Student: The target is an HD domain-containing protein from Micrococcales: MTSSPLAVAALALATAHELPSVLHHSLRTHGYALLHAERRGLVAGADYDADLLFVACVLHDLGSADAYDGPQRFEVEGADAAADLLSAHGRTPEEADQVWQAIALHTSPGIVERRGAVPLLTRQRILRLLRRTHFVKLREKP

The starting minibinder is: PTRAEFDAEFKRQFKKQAGGDDEELAAFQAYYAKKVEALFDKIKDETNPIRVQNHIGKFVVQAAAELQ

Co-folded model of the target and the binder:
């Protein structure tokens, strides 16, 4: 973890609102994302911003917290909150959108991988239960 | 989804992650039984499919994180 004010704020937000198990999962996600970046030859600072990746990983399930319950899908609620945090810390709309897409799409395989390094590295393996209860059930066997 | 369809799929996913230990599976099903009941109480009269997916997704995220 970097010591940037943005990274500190993201960790504080996750710690305050995510269940301990979800926070631990989010930190593991960041660790795995760094390993994937290394395997793909993606370099921090050149191919992706290290702080943006940390924020995306740490906050990707923020929308599952009771404080972030809302009318949108939980992925979007978390993505909106993370984008607001980046804007509050002076990041460009383009940088905020990288994190927004990473979080909003982290359960959407086939889409998230196409949106740049931060979304690609943040993506989660979708549990089969989520796919079956969403829409994939109808398309399991063509 | 129906409650029965959800319960069946939850069993399948957890059994794969638990490595096939039936005693461990039964204990976790008992632990989650009230949480699944509460989930379906929230969604049983919900007409907005986005809200339904929100509730299910939040439940699955929390359960998966607990199972590591």
């Amino acid at each position: 973890m970097t010591s940037s004010p943005l990274a500190v704020a993201a960790l504080a937000l996750a710690t305050a609102h995510e269940l301990p198990s979800v926070l631990h999962h989010s930190l593991r996600t960041h660790g795995y994302a760094l390993l994937h970046a290394e395997r793909r030859g993606l370099v921090a600072g050149a191919d992706y911003d290290a702080d943006l990746l940390f924020v995306a990983c740490v906050l990707h399930d923020l929308g599952s917290a009771d404080a972030y319950d809302g009318p949108q899908r939980f992925e979007v609620e978390g993505a909106d909150a993370a984008a607001d945090l980046l804007s509050a810390h002076g990041r460009t709309p383009e940088e905020a959108d990288q994190v927004w897409q990473a979080i909003a799409l982290h359960t959407s395989p086939g889409i998230v991988e196409r949106r740049g390094a931060v979304p690609l590295l943040t993506r989660q393996r979708i549990l089969r239960l989520l796919r079956r209860t969403h829409f994939v059930k109808l398309r399991e066997k063509p | 989804p129906t409650r029965a369809e959800f319960d069946a799929e939850f069993k399948r996913q957890f059994k794969k992650q638990a490595g096939g230990d039936d005693e461990e599976l039964a204990a976790f099903q008992a632990y989650y039984a009230k949480k699944v009941e509460a989930l379906f109480d929230k969604i049983k009269d919900e007409t907005n499919p986005i809200r339904v997916q929100n509730h299910i997704g939040k439940f699955v995220v929390q359960a998966a994180a607990e199972l590591q």

Tutor: Every structure and binding outcome here is computed, not measured.

Student: The first candidate swaps R51K, Q62N and A65Q in the binder's third helix. Arg51 bonds to the target's Asp69 and Gly70 backbone, Gln62 rests on target Leu19, and Ala65 on target Ser21 and Val22. What happens?

Tutor: It ranks far worse than the starting design, our baseline, and has no reliable pose. Glutamine may crowd position 65, but the swaps can't be judged separately.

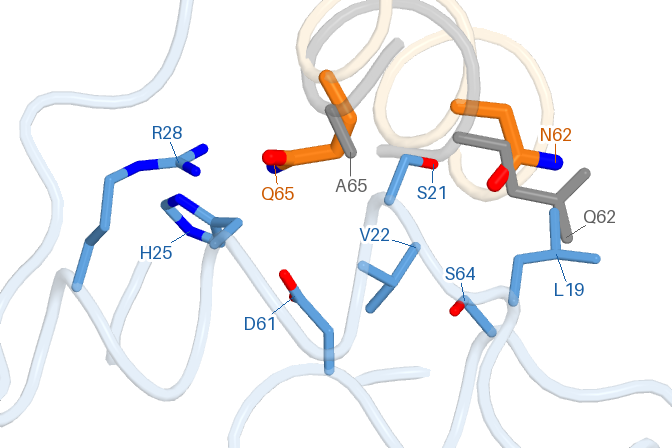
A65Q and Q62N near Leu19, Ser21 and Val22, with old side chains gray, new ones orange and target residues blue. Each close-up shows one of several predicted models, with close polar atoms joined by dashes; some don't hold up in repeat predictions, and the text doesn't count them.

Student: What about F10Q, I50L and V60A? Phe10, in the first helix, grazes target Leu129. Ile50 meets target Gln72 and Arg73, and Val60 lies against target Leu127, Leu129 and Leu130.

Tutor: They are computed to be unfavorable, leaving the placement uncertain. Less hydrophobic surface against those leucines could contribute.

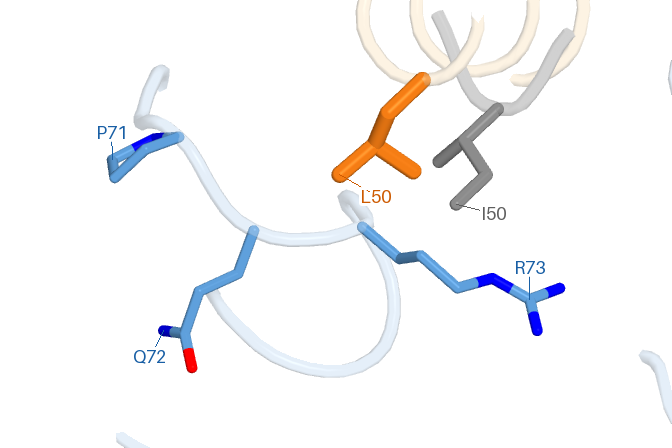
I50L beside target Pro71, Gln72 and Arg73.

Student: And A63N, where alanine makes no lasting target contact?

Tutor: Binding is less likely, by the model, and no dependable pose emerges. Contacts don't explain it, though asparagine generally suits helices less well than alanine.

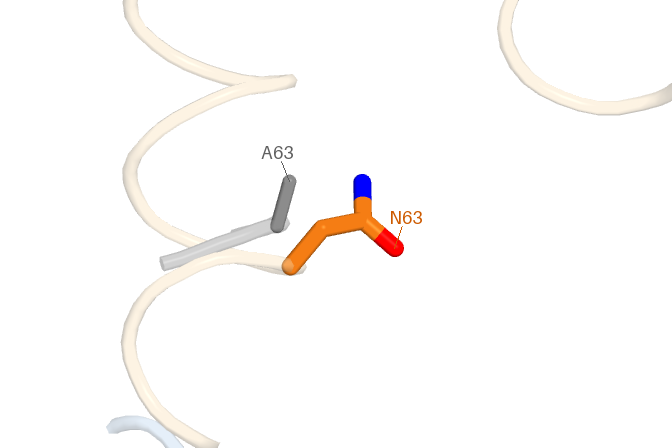
A63N, with no target residue close enough to draw.

Student: Next come N54Q and A65T. Asn54 hydrogen-bonds to the target's Gln72 backbone, and Ala65 sits against Ser21 and Val22.

Tutor: The pair ranks far worse, without a convincing pose. Glutamine might overreach the backbone, or branched threonine might fit poorly.

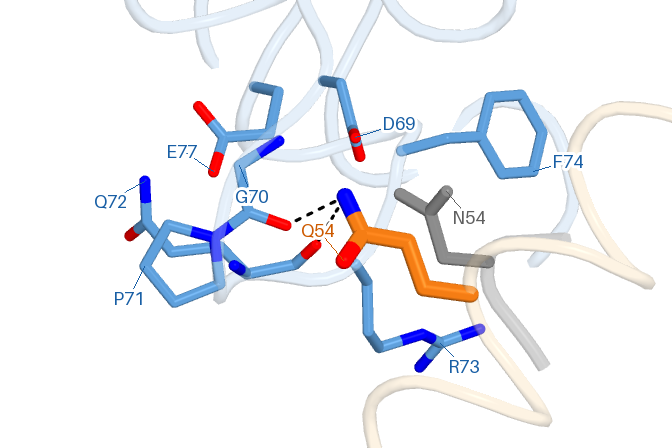
N54Q beside the target's Gln72, Arg73 and Phe74.

Student: How about Q53H with G57K? Gln53 leans on target His134, while Gly57 brushes target Phe74 and Leu130.

Tutor: The ranking is about level, so the baseline stays. In a shifted pose, His53 meets target Arg73 and hydrogen-bonds to Glu75, and Lys57 touches Phe74. The binder's Lys58 trades target Asp69 for Asp66, so gains and losses may cancel.

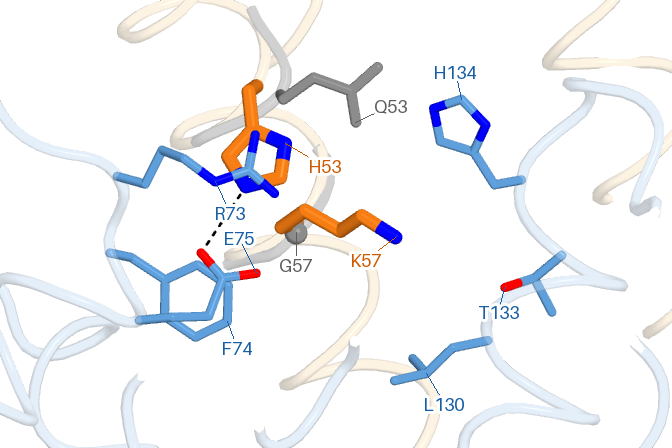
Q53H and G57K near target Arg73, Phe74, Glu75 and His134.

Student: What if Gln53, resting on His134, changes alone through Q53F?

Tutor: That ranks better and becomes the baseline. The binder shifts, placing Phe53 against target Arg73, Phe74 and Glu75 and bringing Asn54 onto Phe74. The ring probably supplies useful packing in this pose, although Arg51 loses its bond to Gly70.

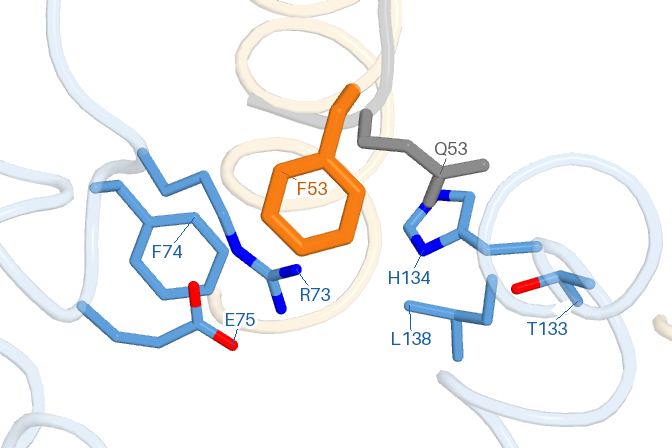
Q53F near target Arg73, Phe74, Glu75 and His134.

Student: Now R51K alone, with Arg51 only just reaching target Asp69?

Tutor: The model finds binding about equally likely, and arginine stays. Lysine makes no lasting contact, but there was apparently little to lose.

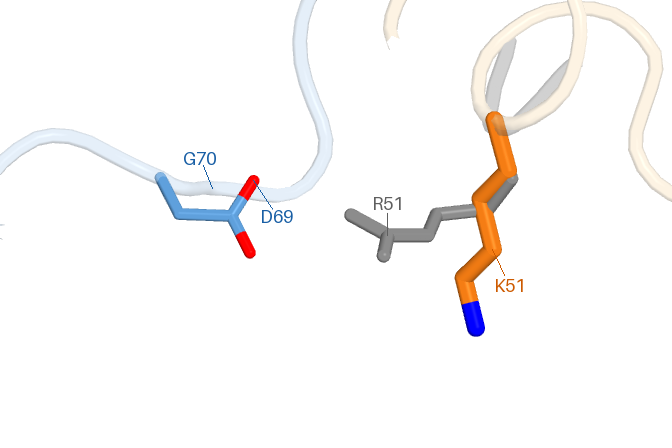
R51K near target Asp69 and Gly70.

Student: What of N54Q, G57M and V60I? Asn54 bonds to the target's Gln72 and Phe74 backbone, Gly57 skims Phe74 and Leu130, and Val60 contacts Leu129 and Leu130.

Tutor: The trio is computed to be strongly unfavorable, with no trustworthy pose. Every side chain grows, suggesting crowding. N54Q again accompanies a large drop, though never by itself.

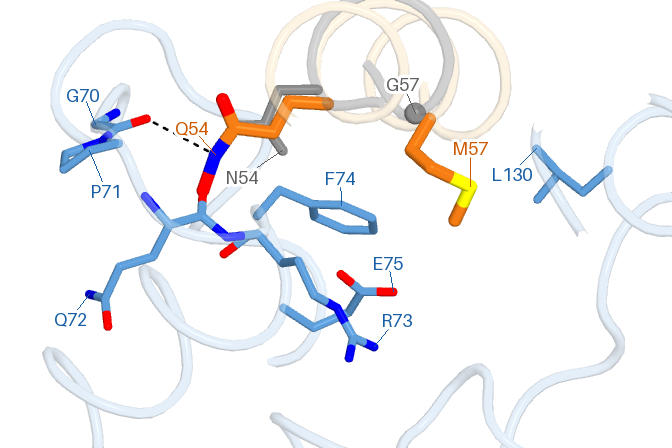
N54Q and G57M near target Gln72, Phe74 and Leu130.

Student: Then K16M and E66D? Lys16, in the first helix, lies near the target's positive Arg132, and Glu66 hardly touches target Ser21.

Tutor: This candidate ranks far better and is the new baseline. Met16 settles on target Thr107, its backbone bonding to Arg123, while Asp66 hydrogen-bonds to Ser21. The pose shifts, and the binder's second helix engages, with Glu23 pairing with target Arg139 and Ala27 meeting Leu138. Relief of charge repulsion plausibly helps, though the swaps share the credit.

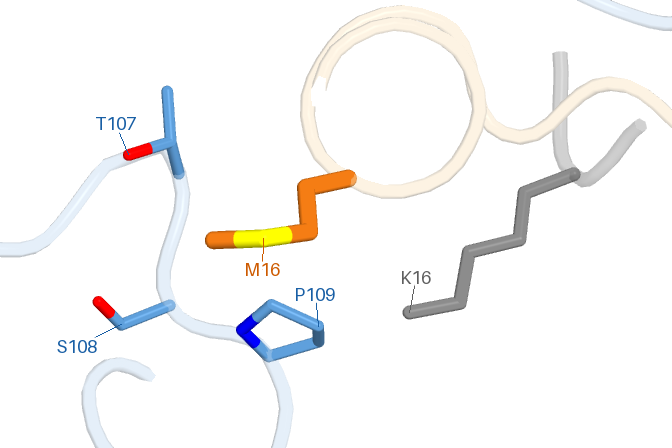
K16M near target Thr107 and Pro109, with the old binder laid onto the new pose.

Student: How do F14L, Q17M and F53I fare? Phe14 has no regular target partner, Gln17 touches target Thr107, and Phe53 covers Arg73, Phe74 and Glu75.

Tutor: By the model, binding is much less likely. Leu14 and Met17 hold no target contact, Ile53 only grazes Leu130, and the shifted second helix loses Arg139 and Leu138. Phe14 might support the binder's own fold, but no single cause is isolated.

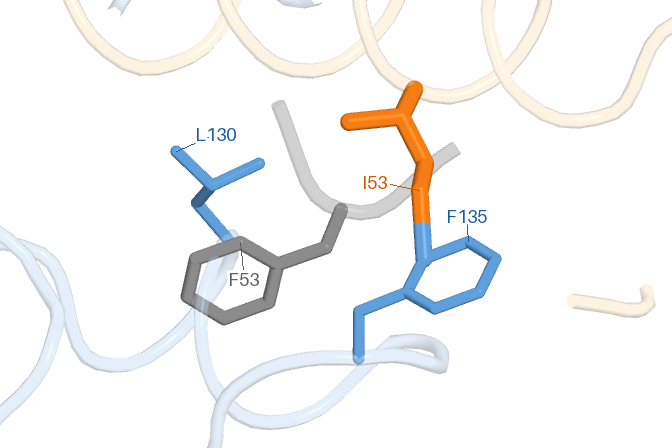
F53I near target Leu130 and Phe135, with the old binder laid onto the new pose.

Student: And K34D, F53Q and D66K? Lys34, in the second helix, stays clear of the target. Phe53 still covers Arg73 through Glu75, and Asp66 bonds to Ser21.

Tutor: They are computed to be favorable, and all enter the baseline. Asp34 and Gln53 have no stable partners, and Lys66 just brushes target Leu19 and Ser21. However, the binder's Gln17 leaves Thr107 to lie on Phe74 and hydrogen-bond to Glu75, while Gln62 bonds to the target's Ser64 backbone. Gln17 may be taking over the patch that Phe53 served earlier.

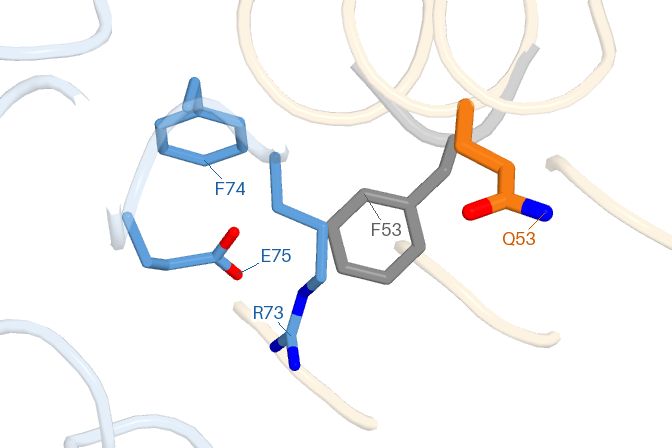
F53Q beside target Arg73, Phe74 and Glu75.

Student: What does K58E do? Lys58 lies along target Ser64 and Phe74 and forms a salt bridge with Asp69.

Tutor: It ranks far worse, with no credible pose. Reversing the charge presumably turns attraction to Asp69 into repulsion.

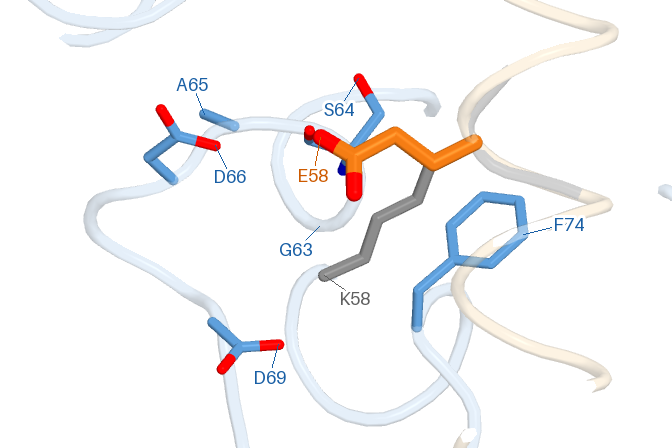
K58E near target Ser64, Asp69 and Phe74, with the variant laid onto the earlier pose.

Student: Consider G19M with I50V. Gly19, in a loop, lightly touches target Arg131, and Ile50 rests on Gln72 and Arg73.

Tutor: The result is computed to be unfavorable. Met19 reaches target Arg125, but Val50 keeps only Gln72, and Gln17 retreats from Phe74 and Glu75 to Thr107. Those losses may outweigh the added packing.

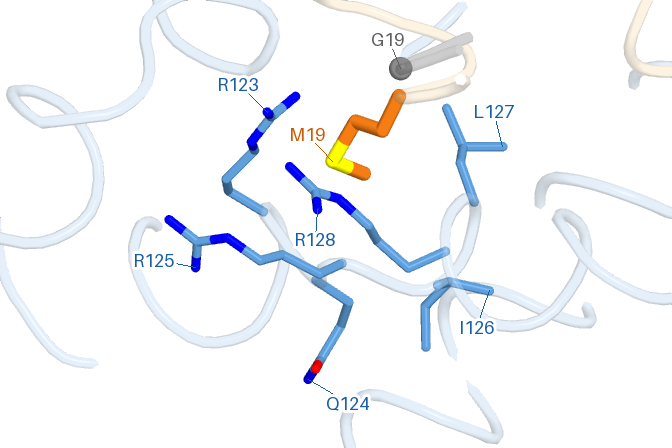
G19M near target Arg123, Arg125 and Arg128.

Student: And E24Q? Glu24, in the second helix, pairs with target Arg131 and lies against Phe135.

Tutor: Its rank is essentially unchanged, and the baseline stands. Gln24 keeps Phe135 without the salt bridge, so that charge seems dispensable.

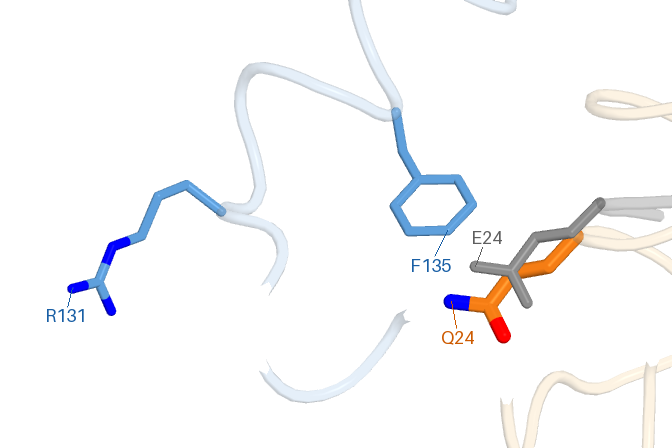
E24Q beside target Arg131 and Phe135.

Student: What about M16Y and F28Y? Met16 sits on target Thr107, and the second helix's Phe28 on target Leu138.

Tutor: The model makes this candidate far less likely to bind. Tyr16 moves to target Pro109, Tyr28 scarcely reaches Leu138, and Gln17 loses Phe74 and Glu75. The binder's Arg12 also nears the like-charged target Arg73. Either tyrosine could be disturbing the fit.

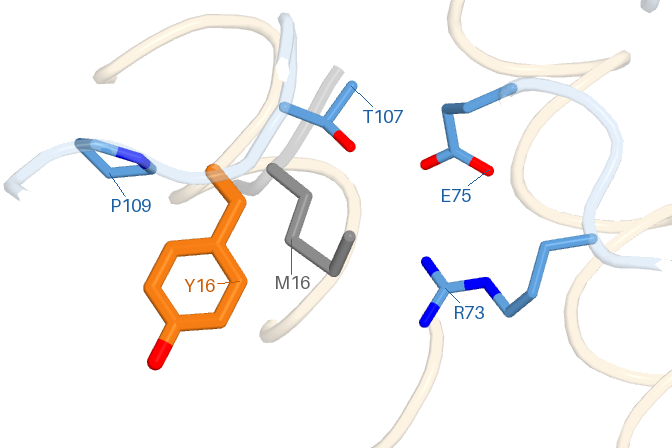
M16Y near target Arg73, Glu75, Thr107 and Pro109.

Student: Suppose we combine E24L, R51K and A65I. Glu24 contacts Arg131 and Phe135, Arg51 now pairs with Asp69, and Ala65 meets Ser21 and Val22.

Tutor: That ranks far worse. Leu24 adds target Leu138 and Ile65 adds His25, but both swapped-out salt bridges disappear, and Gln17 leaves Phe74 and Glu75. Since losing Glu24's charge and R51K were each tolerated earlier, bulk at 65 is a suspect, though unproven.

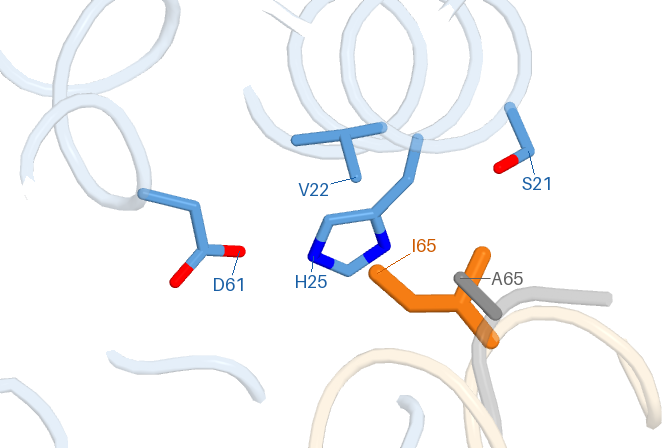
A65I near target Ser21, Val22, His25 and Asp61.

Student: How does I50Y do, given that Ile50 contacts target Gln72 and Arg73?

Tutor: It is computed to be very unfavorable. Tyr50 retains only Arg73, and Gln17 again gives up Phe74 and Glu75. The large ring probably fits this target loop poorly.

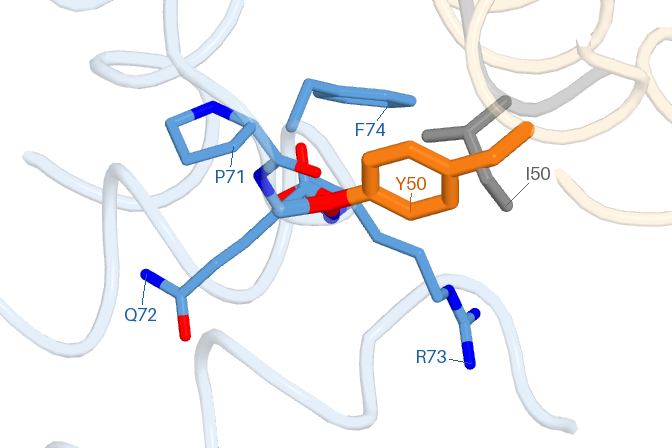
I50Y beside target Pro71, Gln72, Arg73 and Phe74.

Student: And M16K with K66L? Met16 rests on target Thr107, while Lys66 skims Leu19 and Ser21.

Tutor: Binding becomes much less likely, by the model, and the pose changes. Leu66 finds no partner, and Lys16 lands near target Arg128. As before, lysine there faces an arginine, suggesting repulsion.

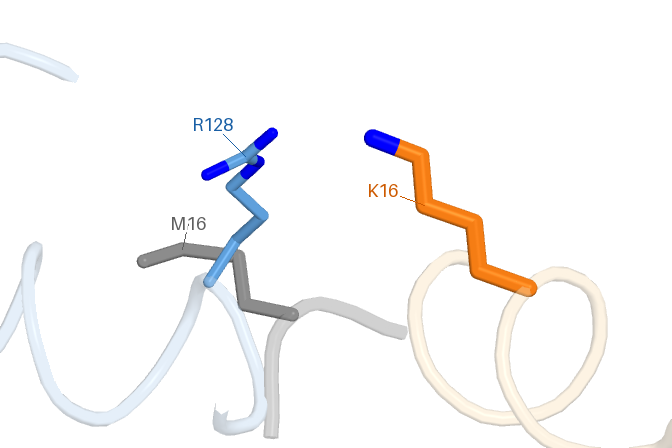
M16K near target Arg128, with the old binder laid onto the new pose.

Student: Which design comes out best?

Tutor: The baseline set by K34D, F53Q and D66K ranks far better than the start, with a confidently predicted interface. Its net swaps are K16M, K34D and E66K: PTRAEFDAEFKRQFKMQAGGDDEELAAFQAYYADKVEALFDKIKDETNPIRVQNHIGKFVVQAAAKLQ

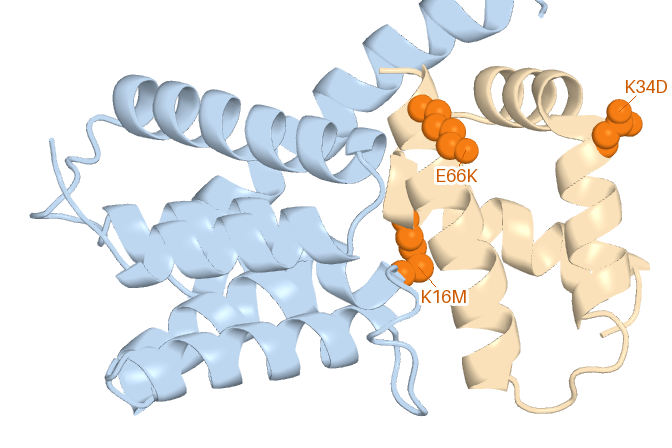
The final complex, target pale blue and binder pale orange, with side chains that differ from the start as orange spheres.

Student: So what does this target want from a binder?

Tutor: The predictions favor a third helix fitted closely to the target's loop from Asp69 to Phe74, with isoleucine at 50, asparagine at 54 for backbone hydrogen bonds, and positive Lys58 facing Asp69. Further along, Val61 and small Ala65 provide packing, and Gln62 and Gln68 add hydrogen bonds.

In the first helix, they favor uncharged, flexible Met16 on target Thr107 and polar Gln17 at Phe74 and Glu75, where Phe53 helped earlier. Binder residues Ala27, Phe28, Tyr31 and Leu67 surround target Leu138, while acidic Asp21 and Glu23 meet target Arg131 and Arg139.

They argue most directly against a negative charge at 58, tyrosine at 50 and asparagine at 63. Lysine or tyrosine at 16 and larger residues at 54 or 65 also look unfavorable, though that evidence comes from combined swaps.